# Side-chain swaps in a minibinder against a Dictyoglomus DUF4388 protein

The target is a DUF4388 domain-containing protein from Dictyoglomus, possibly just one domain of it.

Target sequence: MFLEGKLEALDFITLISFLTYSNKTGILEISINHNEGLIFIYNGEVYNVYYNKRWGKDALFEIVLYEYIDFCFIEGNYKVERKIWDRSEKIILELLKDYDERKALELCSVNV

Starting binder: DDEYLDAAERVINDPDKLDAFIKEMAERADIEEMMRLKRRAKRKFRELVAAPARSEDGGEAAAEFIDRVSDFISRLSRLIDAQ

In silico complex, binder last:
């Protein structure tokens, strides 16, 4: 499967959920403000992430801090060290919770 | 196409030489050439991280080179947007 576009952070998290539910294997290549990243997926499991010279789970959470993410999904069997041991369902729920908390804070900051 | 990336590889470990290479690209190459080079660099980036890791020796050196290629892509992207 080949898929590319630009998504707001919530929709991007939804895309990750789709790729995991569909048991995809490949790389989700991303670009944010001229910084490159890769999300590694094997049989629907996100097992490592690279972004801005960082690896692992923290890199994934940094990616979704941005408002818009350019992406390209490329199917293939890529072998890189596993650095994320959590189940992808748990990670996706954590990403959604983190997103909701940020959006709640943004709404509060507009209160006059 | 790969020749531009190969030239960048020769200078990527020397910040001064890489700065000169990027500046020369900005002065002479049009946006189409810069975007082509960026596309090739992104392909190389994917190939570097996707290469089958042997448990022996390639992982650490590859990780360092991956970081440098990522930085090169970022710098080239900034240059393209500045045009």
């Amino acid at each position: 499967m080949f898929l590319e576009g630009k998504l707001e952070a919530l929709d991007f998290i939804t895309l990750i959920s789709f790729l995991t539910y569909s048991n995809k294997t490949g790389i989700l290549e991303i670009s944010i403000n001229h910084n490159e990243g890769l999300i590694f997926i094997y049989n629907g499991e996100v097992y490592n992430v690279y972004y801005n010279k960082r690896w692992g789970k923290d890199a994934l959470f940094e990616i979704v801090l941005y408002e818009y993410i350019d992406f390209c999904f490329i199917e293939g069997n890529y072998k890189v060290e596993r650095k994320i041991w959590d189940r992808s369902e748990k990670i996706i729920l954590e990403l959604l919770k983190d997103y909701d908390e940020r959006k709640a804070l943004e709404l509060c900051s507009v209160n006059v | 196409d790969d020749e531009y990336l190969d030239a960048a590889e020769r200078v990527i470990n020397d910040p001064d030489k890489l700065d000169a290479f990027i500046k020369e690209m900005a002065e002479r190459a049009d946006i189409e050439e810069m975007m082509r080079l960026k596309r090739r660099a992104k392909r190389k980036f994917r190939e570097l991280v996707a290469a089958p890791a042997r448990s022996e020796d390639g992982g650490e050196a590859a990780a360092e080179f991956i970081d440098r290629v990522s930085d090169f892509i970022s710098r080239l992207s900034r240059l393209i947007d500045a045009q």

All structures and binding outcomes here are computed, not measured.

## Trial 1: I66V

The starting design, the first reference, has no reliable placement on the target, so binder I66 has no known partner. With valine there, the design ranks about the same. The placement stays uncertain, and the swap is dropped.

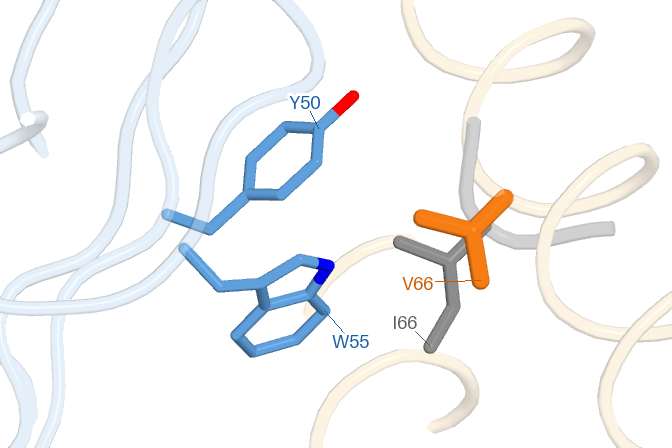
I66V near target Y50 and W55, with the old side chain gray, the new one orange and target residues blue. In every panel, a dashed line is a polar contact in that particular model; the text goes by what most predictions agree on, which may be fewer bonds.

## Trial 2: S77G

Binder S77, in helix 4, likewise has no assignable contacts. The glycine variant ranks far higher and becomes the reference. The binder now has a defined pose, with G77 grazing target H34. Removing the side chain may let the helix approach that histidine.

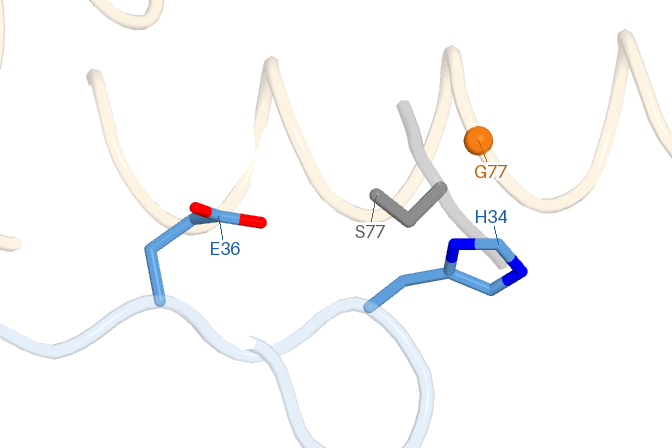
S77G with target H34 and E36.

## Trial 3: I73Y/G77L

Both swaps add bulk to helix 4, where binder I73 rests against target E36 and G77 skims target H34. Predicted binding is far weaker, and the pair is discarded. The pose becomes uncertain. Crowding is plausible, though either swap could be responsible.

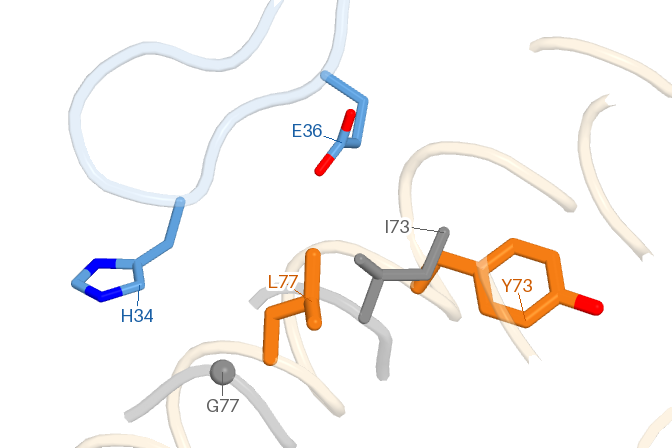
I73Y/G77L with target H34 and E36.

## Trial 4: R46K/A53G

In helix 3, binder R46 forms a salt bridge with target E29 and lies against target L38 and I74, while binder A53 has no steady partner. The variant scores above the reference and replaces it. K46 keeps the bridge and lies along target I27, E29 and L38, and G53 brushes target K79. Binder K38 gains a hydrogen bond to target H34. Smaller residues may seat the helix better, but neither swap is tested alone.

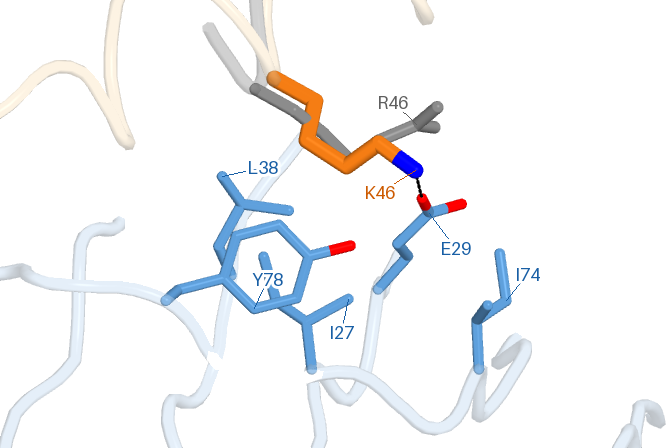
R46K with target I27, E29, L38, I74 and Y78.

## Trial 5: R78H/D81A

Binder R78 just reaches target H34, and binder D81 hydrogen-bonds to it. This pair ranks far worse and is not kept. H78 settles against the histidine, but A81 has no stable contact, and binder K38 and S74 also lose their hydrogen bonds to H34. The added packing seems a poor substitute for these polar contacts.

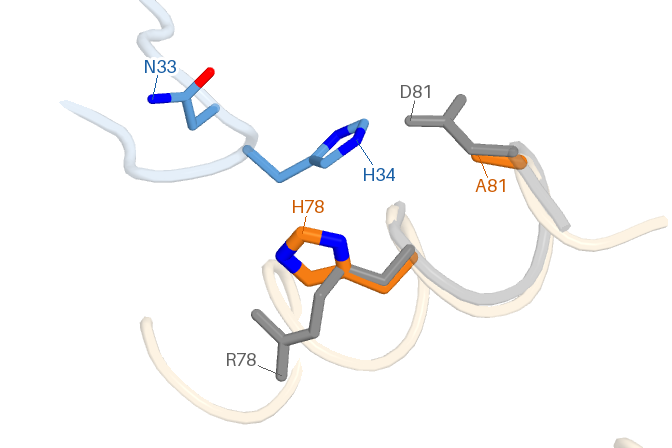
R78H/D81A with target N33 and H34.

## Trial 6: I73V/D81E

These conservative swaps shorten binder I73, which touches target E36, and lengthen binder D81, which bonds to target H34. Predicted affinity is much lower, so the reference stands. Both new residues keep their partners, and binder K42 gains a salt bridge to target E29. However, binder K38, F45 and K46 lose contacts with target H34, G37 and I27, respectively. Small changes in length may shift the whole fit.

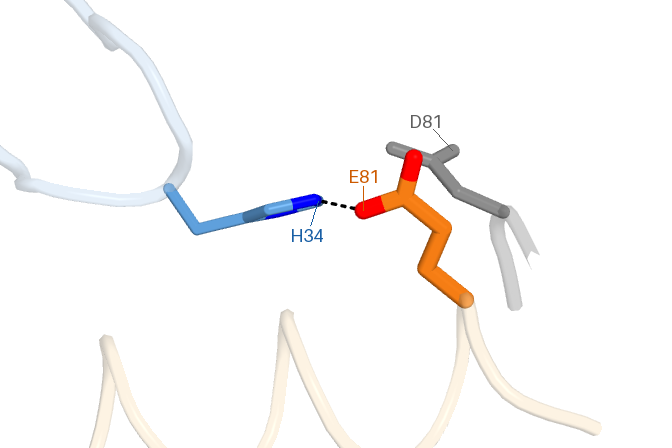
D81E with target H34.

## Trial 7: S55Y/I66F

Aromatic rings replace binder loop residue S55, which lies against target W55, and binder I66, which meets target Y50. The design scores far below the reference and is set aside. No dependable pose remains, perhaps because one or both rings are too large for the space.

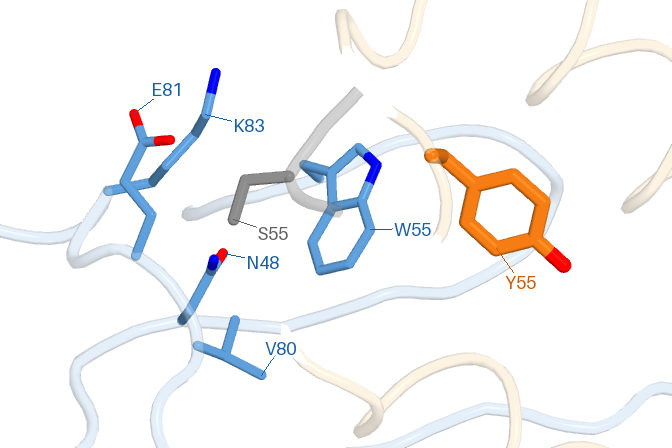
S55Y laid onto the earlier design's pose, with target N48, W55, V80, E81 and K83.

## Trial 8: K42D/F45L

Binder K42 makes a salt bridge with target E36, and binder F45 covers target E36, G37, L38 and Y50. The double swap ranks far lower and is dropped. The binder's placement is no longer clear. Aspartate probably repels E36, and leucine offers less surface than the ring, but their effects cannot be separated.

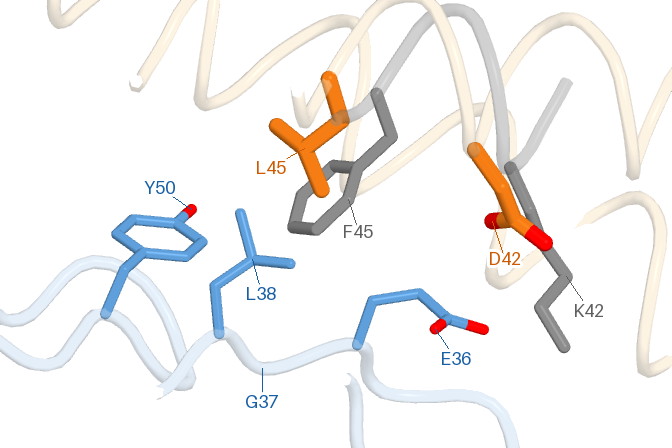
K42D/F45L with target E36, G37, L38 and Y50.

## Trial 9: I31E

Binder I31, in helix 3, makes no lasting contact with the target. With glutamate, predicted binding is much weaker, and I31 stays. E31 has no partner either. Binder I66 gains contact with target W55, while binder F45, V49 and S74 lose packing with target G37, Y50 and H34, respectively. The cause looks indirect, possibly a charge disturbing the binder's own helix packing.

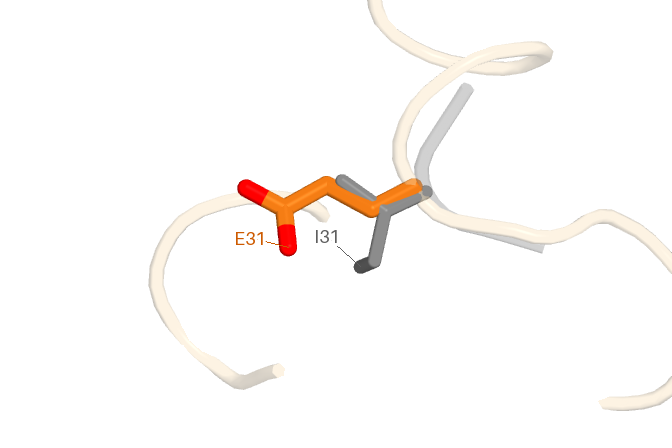
I31E, with the old binder laid onto the new pose and no target residue close enough to draw.

## Trial 10: S55A

This swap removes the hydroxyl of binder S55, which sits against target W55. The variant ranks lower and is not carried forward. A55 only grazes target E81 and K83, binder K38 loses its bond to target H34, and binder K46 packs less against target E29. The loop may settle differently with alanine.

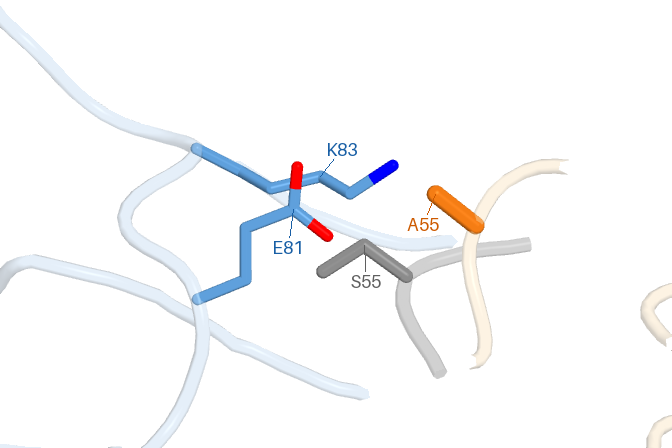
S55A with target E81 and K83, the old binder laid onto the new pose.

## Trial 11: F45E/D67N

Binder F45 spans target E36, G37, L38 and Y50, and binder D67 lies against target K53. Predicted affinity is far lower for this pair, leaving the reference unchanged. The pose cannot be trusted. A carboxylate likely suits the largely nonpolar patch beside E36 poorly, and asparagine gives up the charge that complements K53. Either could contribute.

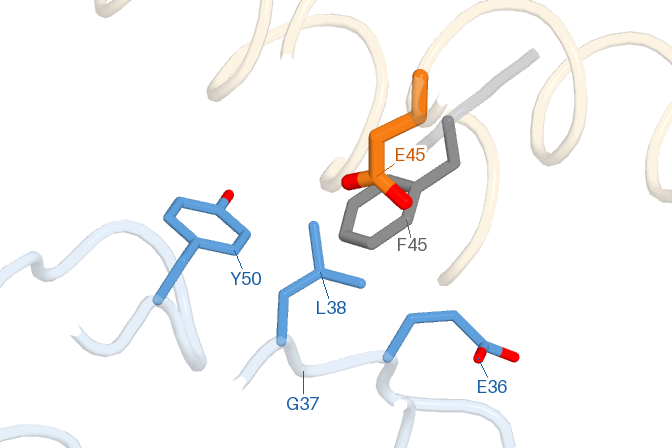
F45E with target E36, G37, L38 and Y50.

## Trial 12: G77Q

In the current reference, the backbone of binder G77 hydrogen-bonds to target H34. Glutamine here ranks far worse, and glycine is retained. The defined pose disappears. Serine, leucine and glutamine have each come with an uncertain pose, suggesting that a side chain here obstructs H34.

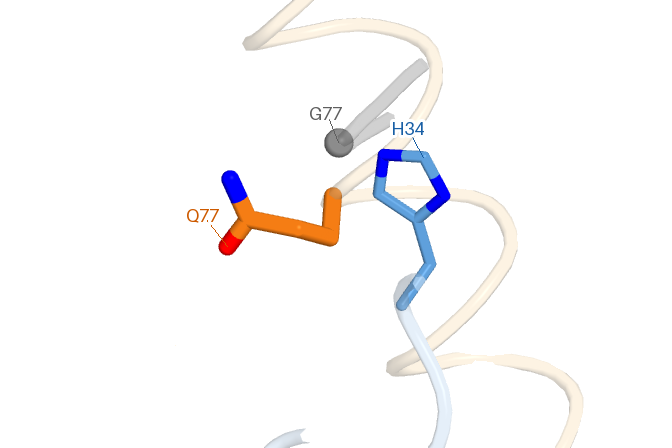
G77Q with target H34.

## Trial 13: P52M/I66T

Binder P52, late in helix 3, lightly touches target K79, and binder I66 leans on target Y50. Together the swaps rank better, giving a new reference. M52 lies against target W55, while T66 only skims Y50. Binder G53 gains a backbone-to-backbone hydrogen bond with target E81, and binder K46 and R54 gain packing with target Y78 and K79. Some packing with target E29, G37 and F40 is lost. Replacing proline may free the helix end to meet the target loop, though T66 could share the credit.

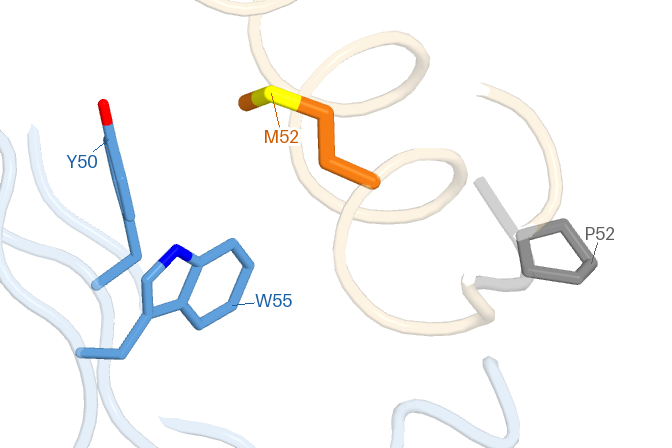
P52M with target Y50 and W55, the old binder laid onto the new pose.

## Trial 14: E56G/S70N

Binder E56, in a loop, has no regular partner, and binder S70 brushes target N35. The result scores well below the reference and is discarded. G56 grazes target E81, N70 bonds to the backbone of target E36, and binder K42 and D67 gain polar contacts with target E29 and Y50. Yet binder K38 and S55 lose their hydrogen bonds to target H34 and E81. A looser loop or a displaced helix might outweigh the gains.

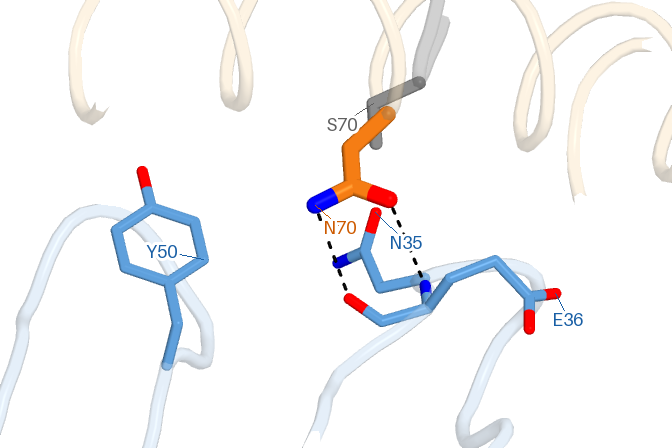
S70N with target N35, E36 and Y50.

## Trial 15: I73K

A positive charge replaces binder I73, which rests on target E36. Predicted binding is far weaker, so isoleucine stays. K73 hydrogen-bonds to target S31 and forms a salt bridge with E36, but binder K42 loses its own bridge there, and binder F45 leaves target L38. The new lysine appears to compete for an acid that already has a partner.

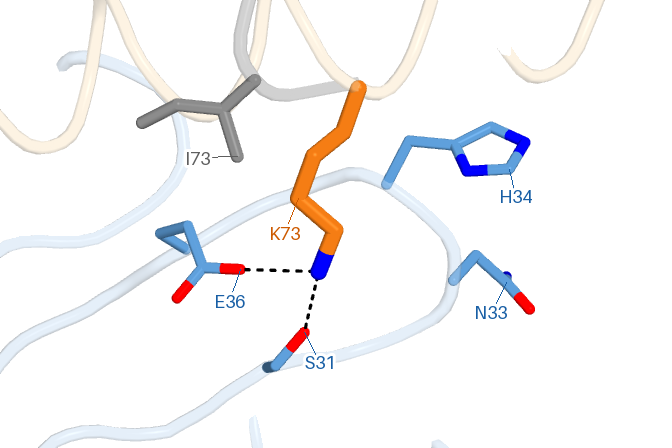
I73K with target S31, N33, H34 and E36.

## Trial 16: S55V/S74I

Binder S55 now hydrogen-bonds to target E81, while binder S74 touches target H34 and bonds to its backbone. The variant ranks about level with the reference, which is kept. V55 just reaches E81, and I74 lies against target H34 and N35. Binder M52 gains contact with target Y50, and binder R54 loses packing with target K79. New nonpolar contact may offset the lost hydrogen bonds.

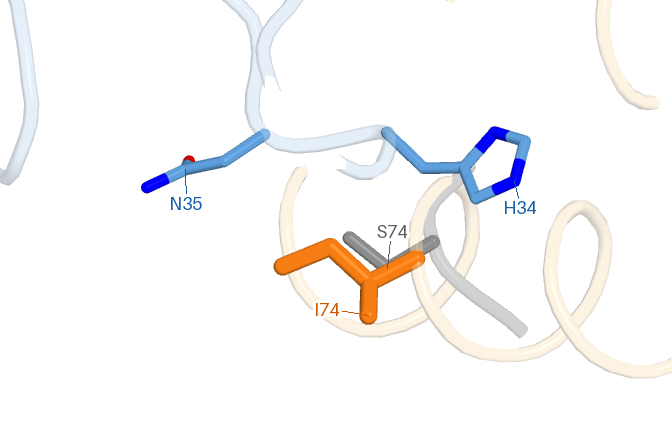
S74I with target H34 and N35.

## Trial 17: R54N/S74W

Binder R54 bonds to the backbone of target Y78 and lies along target K79, and binder S74 bonds to the backbone of target H34. This design ranks much lower and is dropped. N54 bonds to the backbone of target K79 and E81 and touches target V80, while W74 rests against H34. Binder K38 loses its bond to H34, and binder K42 its bridge to target E36. Tryptophan may push the binder off this loop, though N54 could also matter.

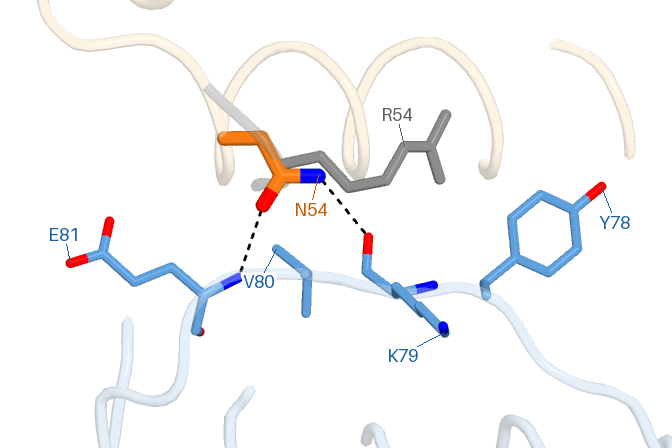
R54N with target Y78, K79, V80 and E81.

## The final design

The best design comes from trial 13 and carries R46K/P52M/A53G/I66T/S77G. It ranks far above the start, and its interface is predicted with confidence.

Final binder: DDEYLDAAERVINDPDKLDAFIKEMAERADIEEMMRLKRRAKRKFKELVAAMGRSEDGGEAAAEFTDRVSDFISRLGRLIDAQ

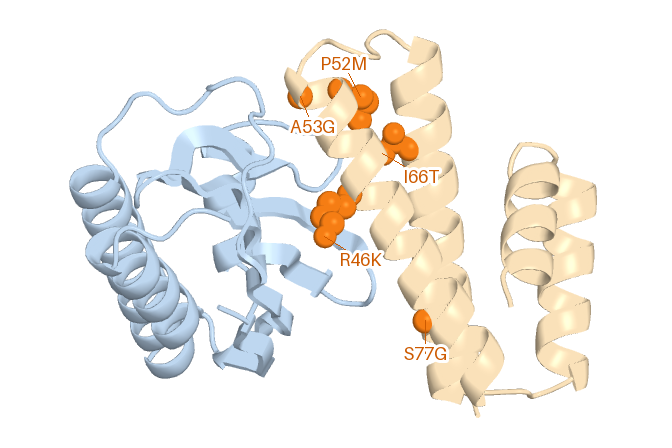
The final complex, with the target pale blue, the binder pale orange and side chains that differ from the start as orange spheres.

## What the predictions favor

On the target's strands, the predictions favor hydrophobic side chains flanked by positive charges. Binder F45 and V49 share target L38 and Y50, and binder V49 and M52 meet target W55. Binder K42 and K46 pair with target E36 and E29, and binder I73 adds nonpolar contact with E36. Binder D67 supplies an acid for target K53.

At target H34, the favored arrangement is glycine at binder position 77, the clearest single gain, with hydrogen bonds from binder K38, S74 and D81. Isoleucine at 74 is tolerated alongside S55V. The target loop from Y78 to E81 takes hydrogen bonds from binder K46, R54, S55 and the G53 backbone.

The predictions argue against a side chain at binder position 77, lysine at 73, glutamate at 31 and alanine at 55. Paired swaps also caution against replacing F45, K42 or D81, or placing large rings at 55, 66, 73 or 74. A new contact is often a poor trade when the existing bonds to target H34 or E36 are lost.